The target is a bacterial FeS-binding protein.

Target sequence: MNVARTAVRLTFPGATVNDPVIYQIGKDYRVVTNIRRAELVEDTGWVELDLDGEPSEIDGALEYCKGRGITVEKLPH

Starting minibinder: SRQREALEEFQETLQELREDARARNERFKIRIDGFNVEITLVDLNPENGGARVRSYVSSGSAGDQSSLEHYRDALLRFREIRRAQ

This is the structural model for those sequences.
């Protein structure tokens, strides 16, 4: 039973905003998400998230984001 | 769960607001920082006096409501304001 917290910045290239990625990772992975900061103009920009969950679930969610063309940057706590 | 439902409503309402702004020829920006939500609309229609800016700011604090529930509620309130226009 290993719950971790990972902070990330997701950068959206556009066109993907009609795809509710943040909702989808909370639905398909056993992680709790919290939006810390965001700035979105039209359908591009960035969101900073905290992800709480087991490391494998967090990694799966982040790989899902990368597979959707989203840039993922891990942030210091 | 409450968190998942709030996230779903947040994303649906955000998409609705973006589409509404696009239909009105307005540029939509959202900025979130903690419990603060700011939505900015820039009216791009020349017949309305050029690039008029309209902002909506919602502030909150920690309590029984998560930050995500606050963000959803801010967007729902803004949607009601837009529907009245």
């Amino acid at each position: 039973m290993n719950v971790a917290r990972t902070a990330v910045r997701l950068t959206f290239p556009g066109a993907t905003v009609n795809d509710p990625v943040i909702y989808q990772i909370g639905k398909d992975y056993r992680v709790v998400t919290n939006i810390r900061r965001a700035e979105l103009v039209e359908d591009t920009g960035w969101v900073e998230l905290d992800l709480d969950g087991e490391p494998s679930e967090i990694d799966g969610a982040l790989e899902y984001c990368k597979g959707r063309g989203i840039t993922v940057e891990k942030l210091p706590h | 769960s409450r968190q998942r439902e709030a996230l779903e409503e947040f994303q649906e309402t955000l998409q609705e607001l973006r589409e509404d702004a696009r239909a009105r020829n307005e540029r939509f920006k959202i900025r979130i920082d903690g419990f603060n939500v700011e939505i900015t609309l820039v009216d791009l229609n020349p017949e309305n006096g050029g690039a008029r800016v309209r902002s909506y700011v919602s502030s909150g604090s920690a309590g029984d409501q998560s930050s995500l529930e606050h963000y959803r509620d801010a967007l729902l309130r803004f949607r009601e304001i837009r529907r009245a226009q």

All the structures and binding effects described here are computed predictions, not measurements.

Our first step mutates Arg31 to His and Asp33 to Tyr on the binder's first strand. Predicted binding is greatly reduced. In the parent sequence, Arg31 forms a salt bridge with target Glu39 and Asp33 rests against target Arg37, whereas the variant cannot be placed reliably on the target. Either mutation could be responsible, and we keep neither.

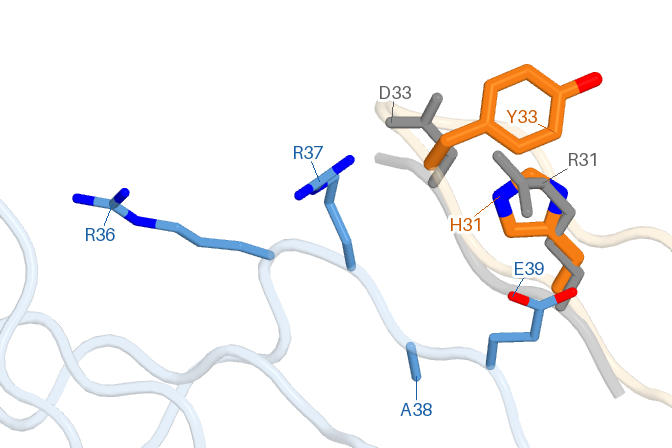
Arg31 to His and Asp33 to Tyr near target Arg37 and Glu39, with old side chains gray, new ones orange and target residues blue. Dashes in these pictures mark polar contacts in a single prediction; only those that persist from model to model count as bonds in the text.

Next come Ile32 to Val on the binder's first strand and Tyr71 to Val on its second helix. Predicted binding is essentially unchanged. Val32 preserves the backbone hydrogen bond and packing with target Ala38, and also reaches target Ile35. Position 71 gives up its packing and hydrogen bond with Ile35, but binder Leu68 and Ser67 take up those roles, which may compensate. The parent sequence stays.

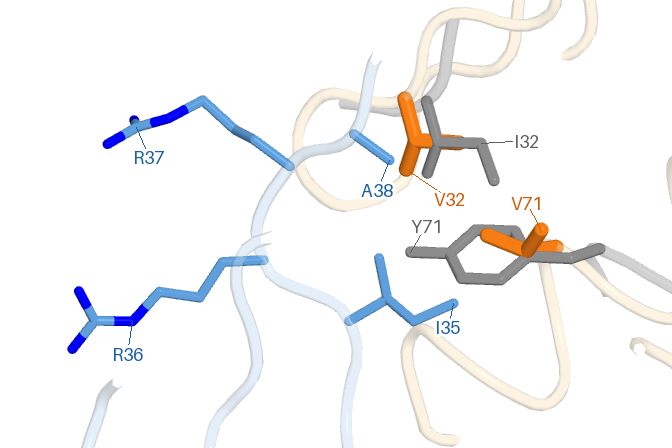
Ile32 to Val and Tyr71 to Val beside target Ile35 and Ala38.

On the binder's first helix, we change Gln11 to Trp, and computed binding holds about level. Glutamine lies against target Pro20 and Tyr23, while the indole meets Ile22 and Tyr23. This looks like an even trade of packing partners, and it is not carried forward.

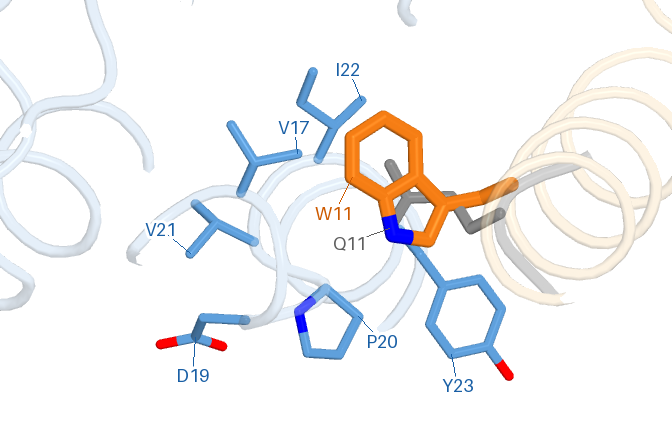
Gln11 to Trp with target Pro20, Ile22 and Tyr23.

Now take Arg31 to Asn, alone, on the binder's first strand. Computed binding goes down sharply. No dependable complex is predicted, and a short, neutral amide cannot reproduce the salt bridge to target Glu39. Arginine's charge or reach appears to matter, as the histidine variant also suggests, though that does not prove the bridge itself is the reason. Arg31 stays.

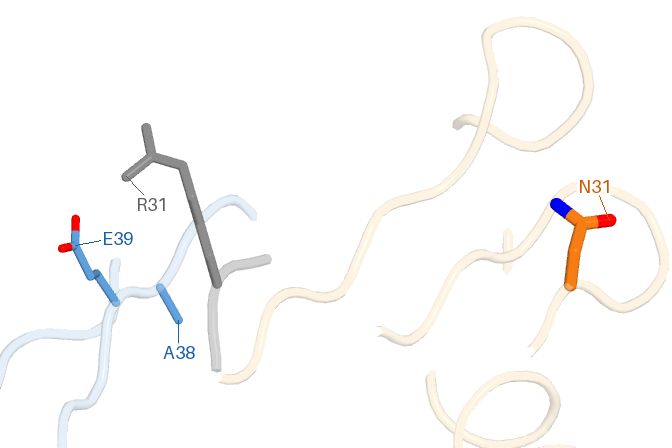
Arg31 to Asn, laid onto the parent's pose, near target Ala38 and Glu39.

In the binder's second helix, Leu68 to Trp leaves predicted binding about the same. Leucine only grazes target Ile35; tryptophan packs against target Ile22 and Ile35 and hydrogen-bonds to Thr33. Meanwhile, binder Phe10 loses its contact with Ile35, and binder Arg31 its bridge to target Glu39. Gains and losses may cancel, so that bridge seems not to be indispensable. We retain the parent sequence.

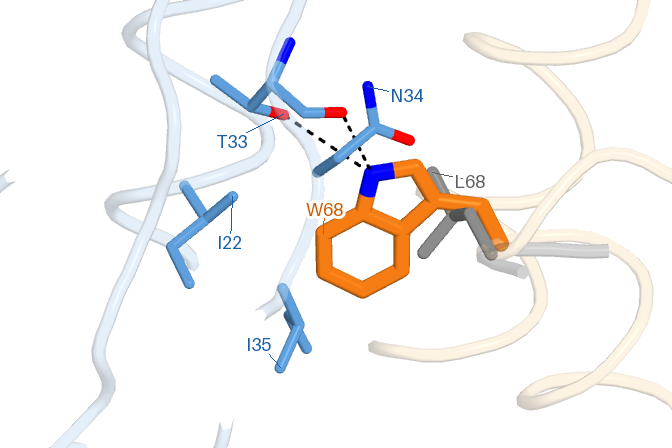
Leu68 to Trp among target Ile22, Thr33 and Ile35.

The next step pairs Ile30 to Arg with Ile32 to Trp on the binder's first strand. By the model, this variant is far less likely to bind. The isoleucines pack against target Leu40 and Ala38, respectively, and pair with their backbones; the variant has no credible bound arrangement. Added charge or bulk plausibly disrupts this close, nonpolar fit, though we cannot separate the two. Both are dropped.

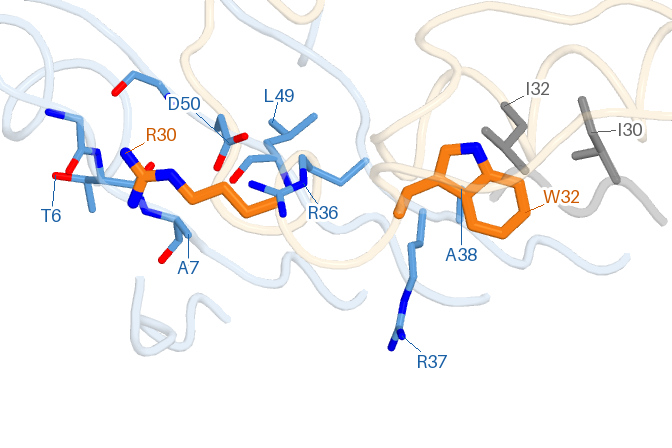
Ile30 to Arg and Ile32 to Trp, overlaid on the parent's pose, with target Ala7, Ala38 and Leu49.

What about Ser67 to Trp, on the binder's second helix? Predicted binding is reduced. Serine's hydrogen bond to target Asn34 gives way to packing against target Arg36, and binder Gln11 slips off target Tyr23. A large ring seems a poor substitute for a small polar group here, so we keep serine.

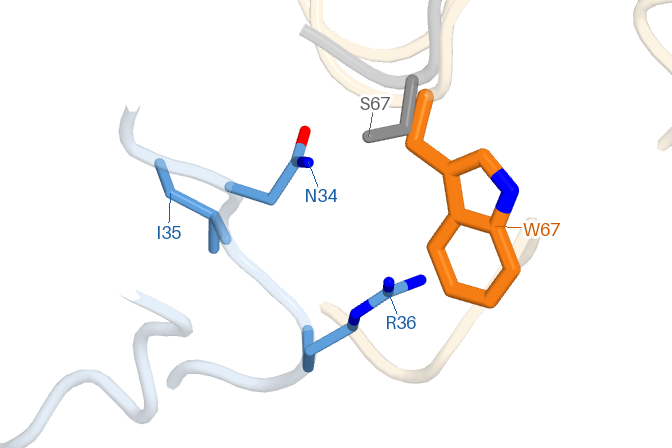
Ser67 to Trp alongside target Asn34, Ile35 and Arg36.

We turn to Glu8 to Leu and Gln15 to Pro, both in the binder's first helix. Computed binding goes up. Position 8 still lies against target Tyr23, now with a nonpolar side chain that should suit the ring. Proline, usually awkward in a helix, loses the hydrogen bond to target Asn18. Elsewhere, binder Gln11 trades packing on Tyr23 for a hydrogen bond to the backbone of target Ile22, and binder Gln3 loses its bond to target Thr33. Leucine is easier to rationalize, but neither mutation is isolated. Both enter the parent sequence.

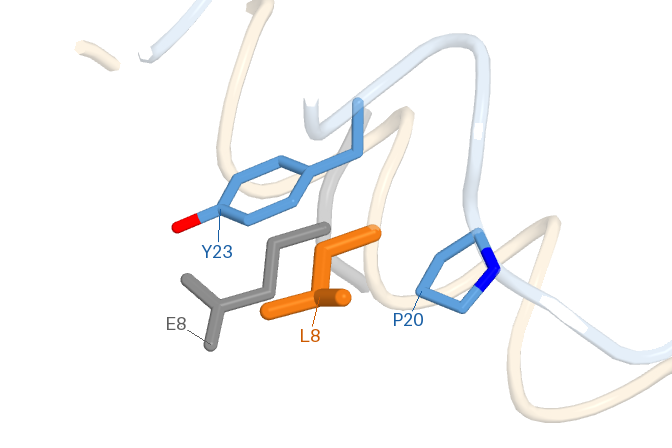
Glu8 to Leu next to target Pro20 and Tyr23.

On the binder's second strand, we mutate Val42 to Glu, and predicted binding is improved. Neither side chain makes lasting contact with the target. Binder Leu68 now settles against target Ile35, while binder Asp33 leaves target Arg37. The effect may be indirect; these contacts do not really explain it. Glu42 is carried forward.

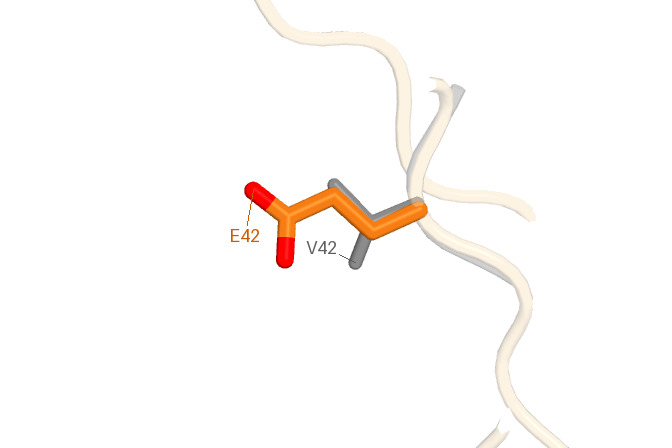
Val42 to Glu, with no target residue near enough to draw.

Then comes Ser67 to Gln in the binder's second helix. Computed binding goes down. Glutamine still hydrogen-bonds to target Asn34, and binder Asp33 regains target Arg37, so a missing bond is not the explanation. Taken with the tryptophan result, this suggests that small size matters at position 67. Serine remains.

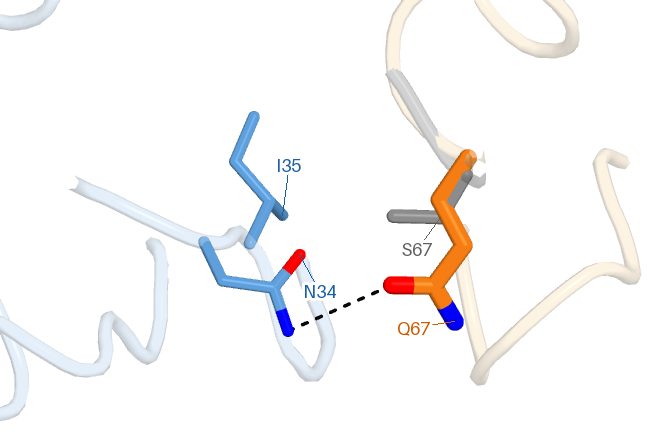
Ser67 to Gln near target Asn34 and Ile35.

In the binder's first helix, we combine Phe10 to Glu with Gln11 to Met. Predicted binding falls steeply. In the parent sequence, Phe10 covers target Ile35, while Gln11 packs against target Pro20 and Ile22 and hydrogen-bonds to the backbone of Ile22 and Tyr23. The variant has no trustworthy placement. A carboxylate beside a hydrophobic residue could be costly, as could losing glutamine's amide. We keep neither mutation.

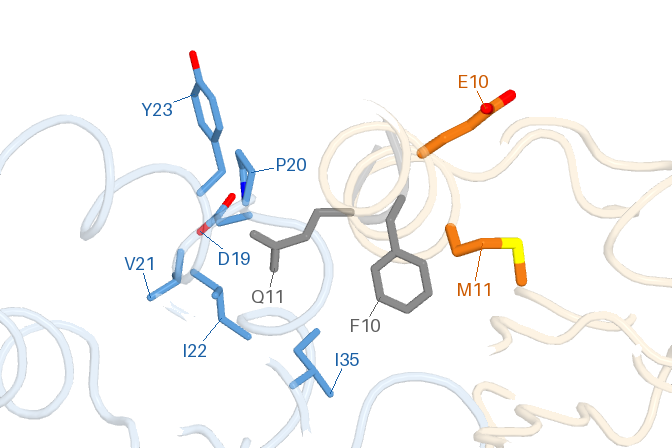
Phe10 to Glu and Gln11 to Met, laid onto the parent's pose, with target Pro20, Ile22, Tyr23 and Ile35.

Glu26 to Met, on the binder's first strand, makes binding less likely by the model. Both side chains only brush target Glu42. Binder Leu68 loses target Ile35 and binder Asp33 regains target Arg37, reversing the shifts seen with Val42 to Glu, but nothing local accounts for the decline. The parent sequence stands.

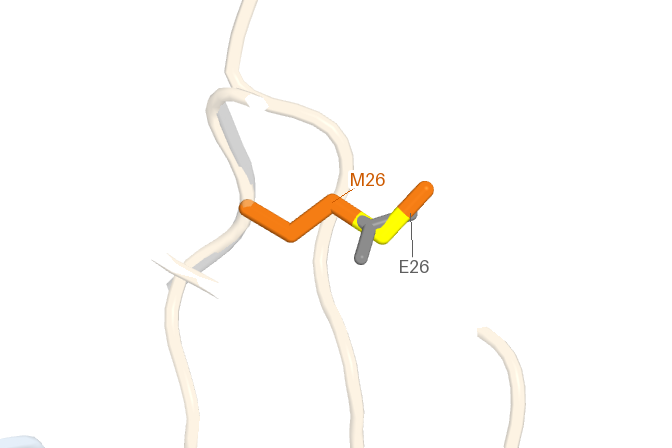
Glu26 to Met, with no target residue within drawing range.

Back on the binder's first helix, we try Leu8 to Tyr. Predicted binding is reduced. In the current parent sequence, leucine touches both target Pro20 and Tyr23, whereas tyrosine keeps only Tyr23. A branched aliphatic side chain probably fits these two rings better than a longer aromatic one. Leu8 stays.

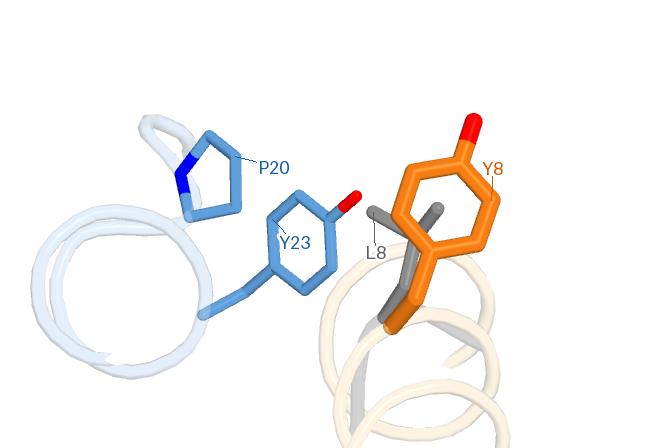
Leu8 to Tyr beside target Pro20 and Tyr23.

Our next step joins Arg27 to Phe and Lys29 to Arg on the binder's first strand. Computed binding goes down a long way. Yet position 27 still packs against target Val41 and Glu42, and position 29 keeps its packing and its salt bridge to target Glu39. Binder Arg22 even gains a bridge to target Asp43, and binder Asp33 meets target Arg37. The contacts leave this loss unexplained, and both mutations are set aside.

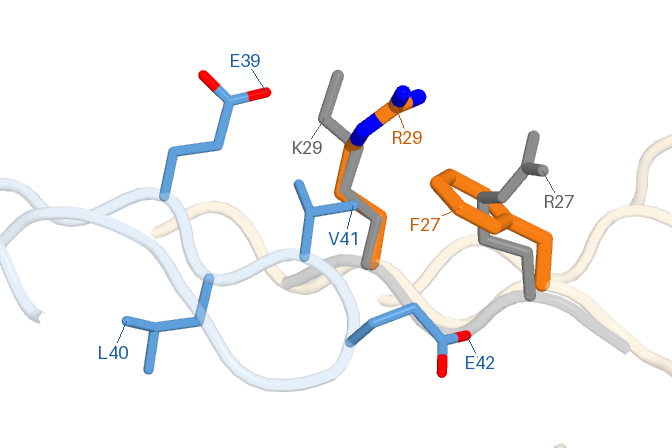
Arg27 to Phe and Lys29 to Arg with target Glu39, Val41 and Glu42.

On the same strand, we now pair Lys29 to Arg with Ile30 to Phe. By the model, the variant is less likely to bind. Arg29 still bridges to target Glu39, and Phe30 preserves the backbone bond and packing with target Leu40. Around them, contacts shuffle: among the gains, binder Leu14 meets Leu40, while binder Arg18, Arg27 and Leu68 lose their packing on target Asp43, Val41 and Ile35, respectively. Larger side chains may shift the fit. Arg29 is common to this step and the previous one, but is not tested alone. The parent sequence is retained.

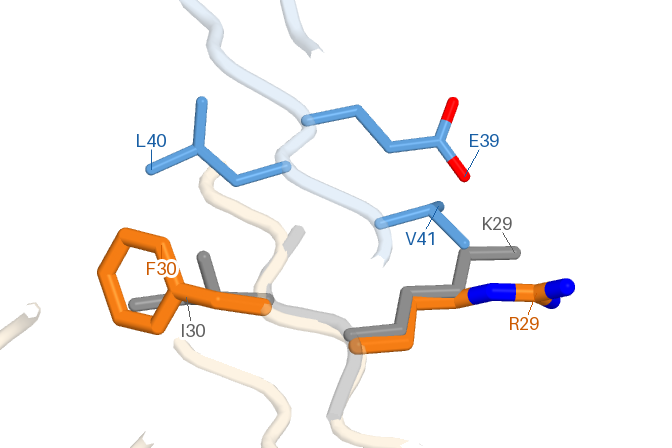
Lys29 to Arg and Ile30 to Phe near target Glu39, Leu40 and Val41.

Consider Arg4 to Glu with Gln11 to Ile, in the binder's first helix. Predicted binding is greatly reduced. In the parent sequence, Arg4 lies against target Tyr23 and Gln11 bonds to the nearby target backbone; the variant yields no convincing complex. One mutation reverses a charge and the other removes an amide, so either could be at fault. Neither is kept.

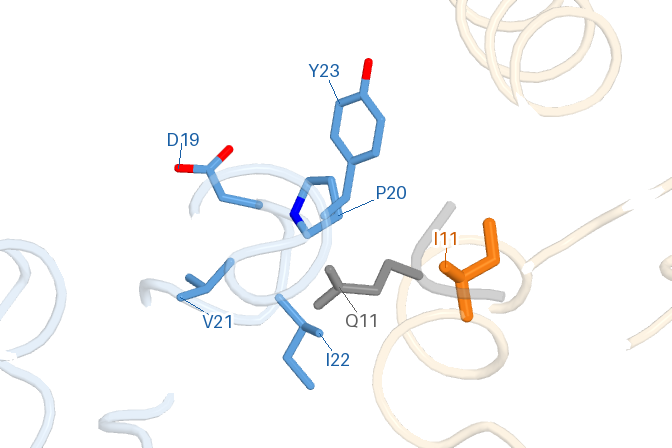
Gln11 to Ile with target Pro20, Ile22 and Tyr23.

Further along that helix, we mutate Leu14 to Ala. Computed binding goes down sharply. Leucine makes only glancing contact with target Leu40, yet without it the binder cannot be positioned with confidence. Perhaps its bulk supports the binder's own fold, holding helix and strand in place. We keep Leu14.

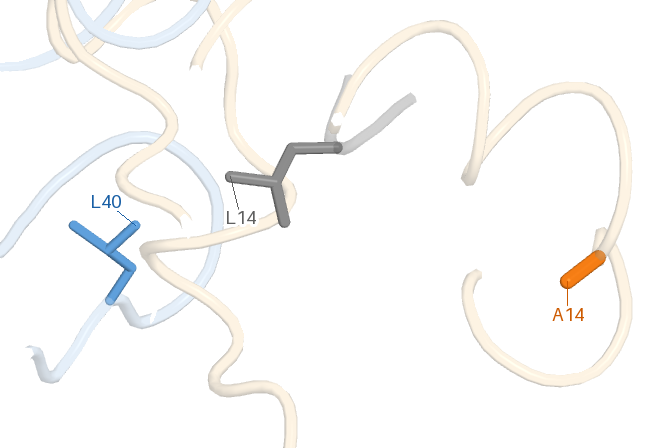
Leu14 to Ala, overlaid on the parent's pose, near target Leu40.

Now we combine Ser58 to Phe on the binder's third strand with Leu68 to Ile on its second helix. Predicted binding is improved. Position 58 has no persistent target contact before or after, and Ile68 touches target Ile35 less than leucine does. The interface therefore offers no explanation; better packing within the binder is one possibility. We cannot credit either mutation alone, and both are kept.

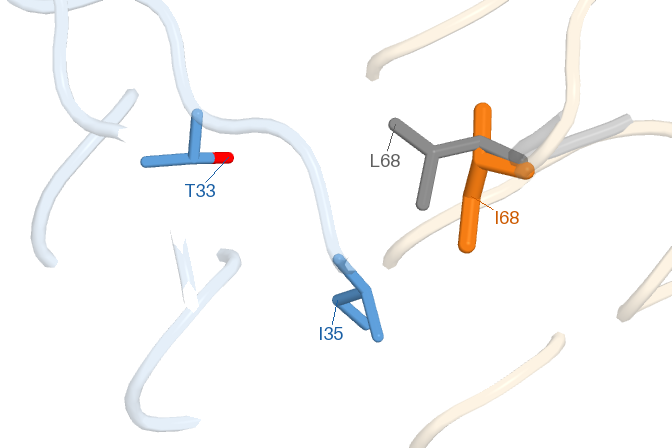
Leu68 to Ile beside target Thr33 and Ile35.

That gives us the best design of the series, carrying Glu8 to Leu, Gln15 to Pro, Val42 to Glu, Ser58 to Phe and Leu68 to Ile. Its predicted binding is greatly improved over the start, and its interface is modelled with confidence.

Final sequence: SRQREALLEFQETLPELREDARARNERFKIRIDGFNVEITLEDLNPENGGARVRSYVFSGSAGDQSSIEHYRDALLRFREIRRAQ

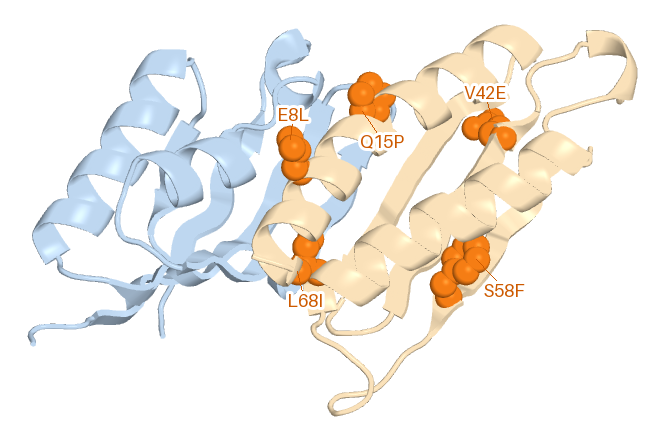
The whole final complex, with the target pale blue, the binder pale orange and side chains that differ from the start as orange spheres.

So what does this target want? The predictions favor a binder strand whose backbone, at Phe28, Ile30, Ile32 and the following Gly34, pairs with target Glu42, Leu40, Ala38 and Arg36. They favor moderate aliphatic side chains at binder positions 30 and 32, with Arg27 against target Val41 and Glu42, and Lys29 opposite target Glu39. Binder Arg31 is worth retaining too, although its salt bridge is absent from the final interface.

On the binder's first helix, the favored design sets Arg4, Leu7 and Leu8 against the target patch of Pro20, Ile22 and Tyr23. Binder Gln11 offers its amide to the backbone there, though tryptophan is tolerated in the starting design. Target Ile35 takes nonpolar cover from binder Phe10 and Tyr71, the latter apparently replaceable when neighbors fill in, and target Asn34 is best met by the binder's small, polar Ser67.

The predictions argue against enlarging binder Ser67, shrinking Leu14, or putting tyrosine at 8, methionine at 26 or asparagine at 31. Less certainly, because the mutations come in pairs, they disfavor charge at 10 or 30, an acid at 4, and bulky rings at 27, 30 or 32. Above all, extra contacts do not guarantee better predicted binding, and positions off the interface, such as binder Glu42, deserve attention too.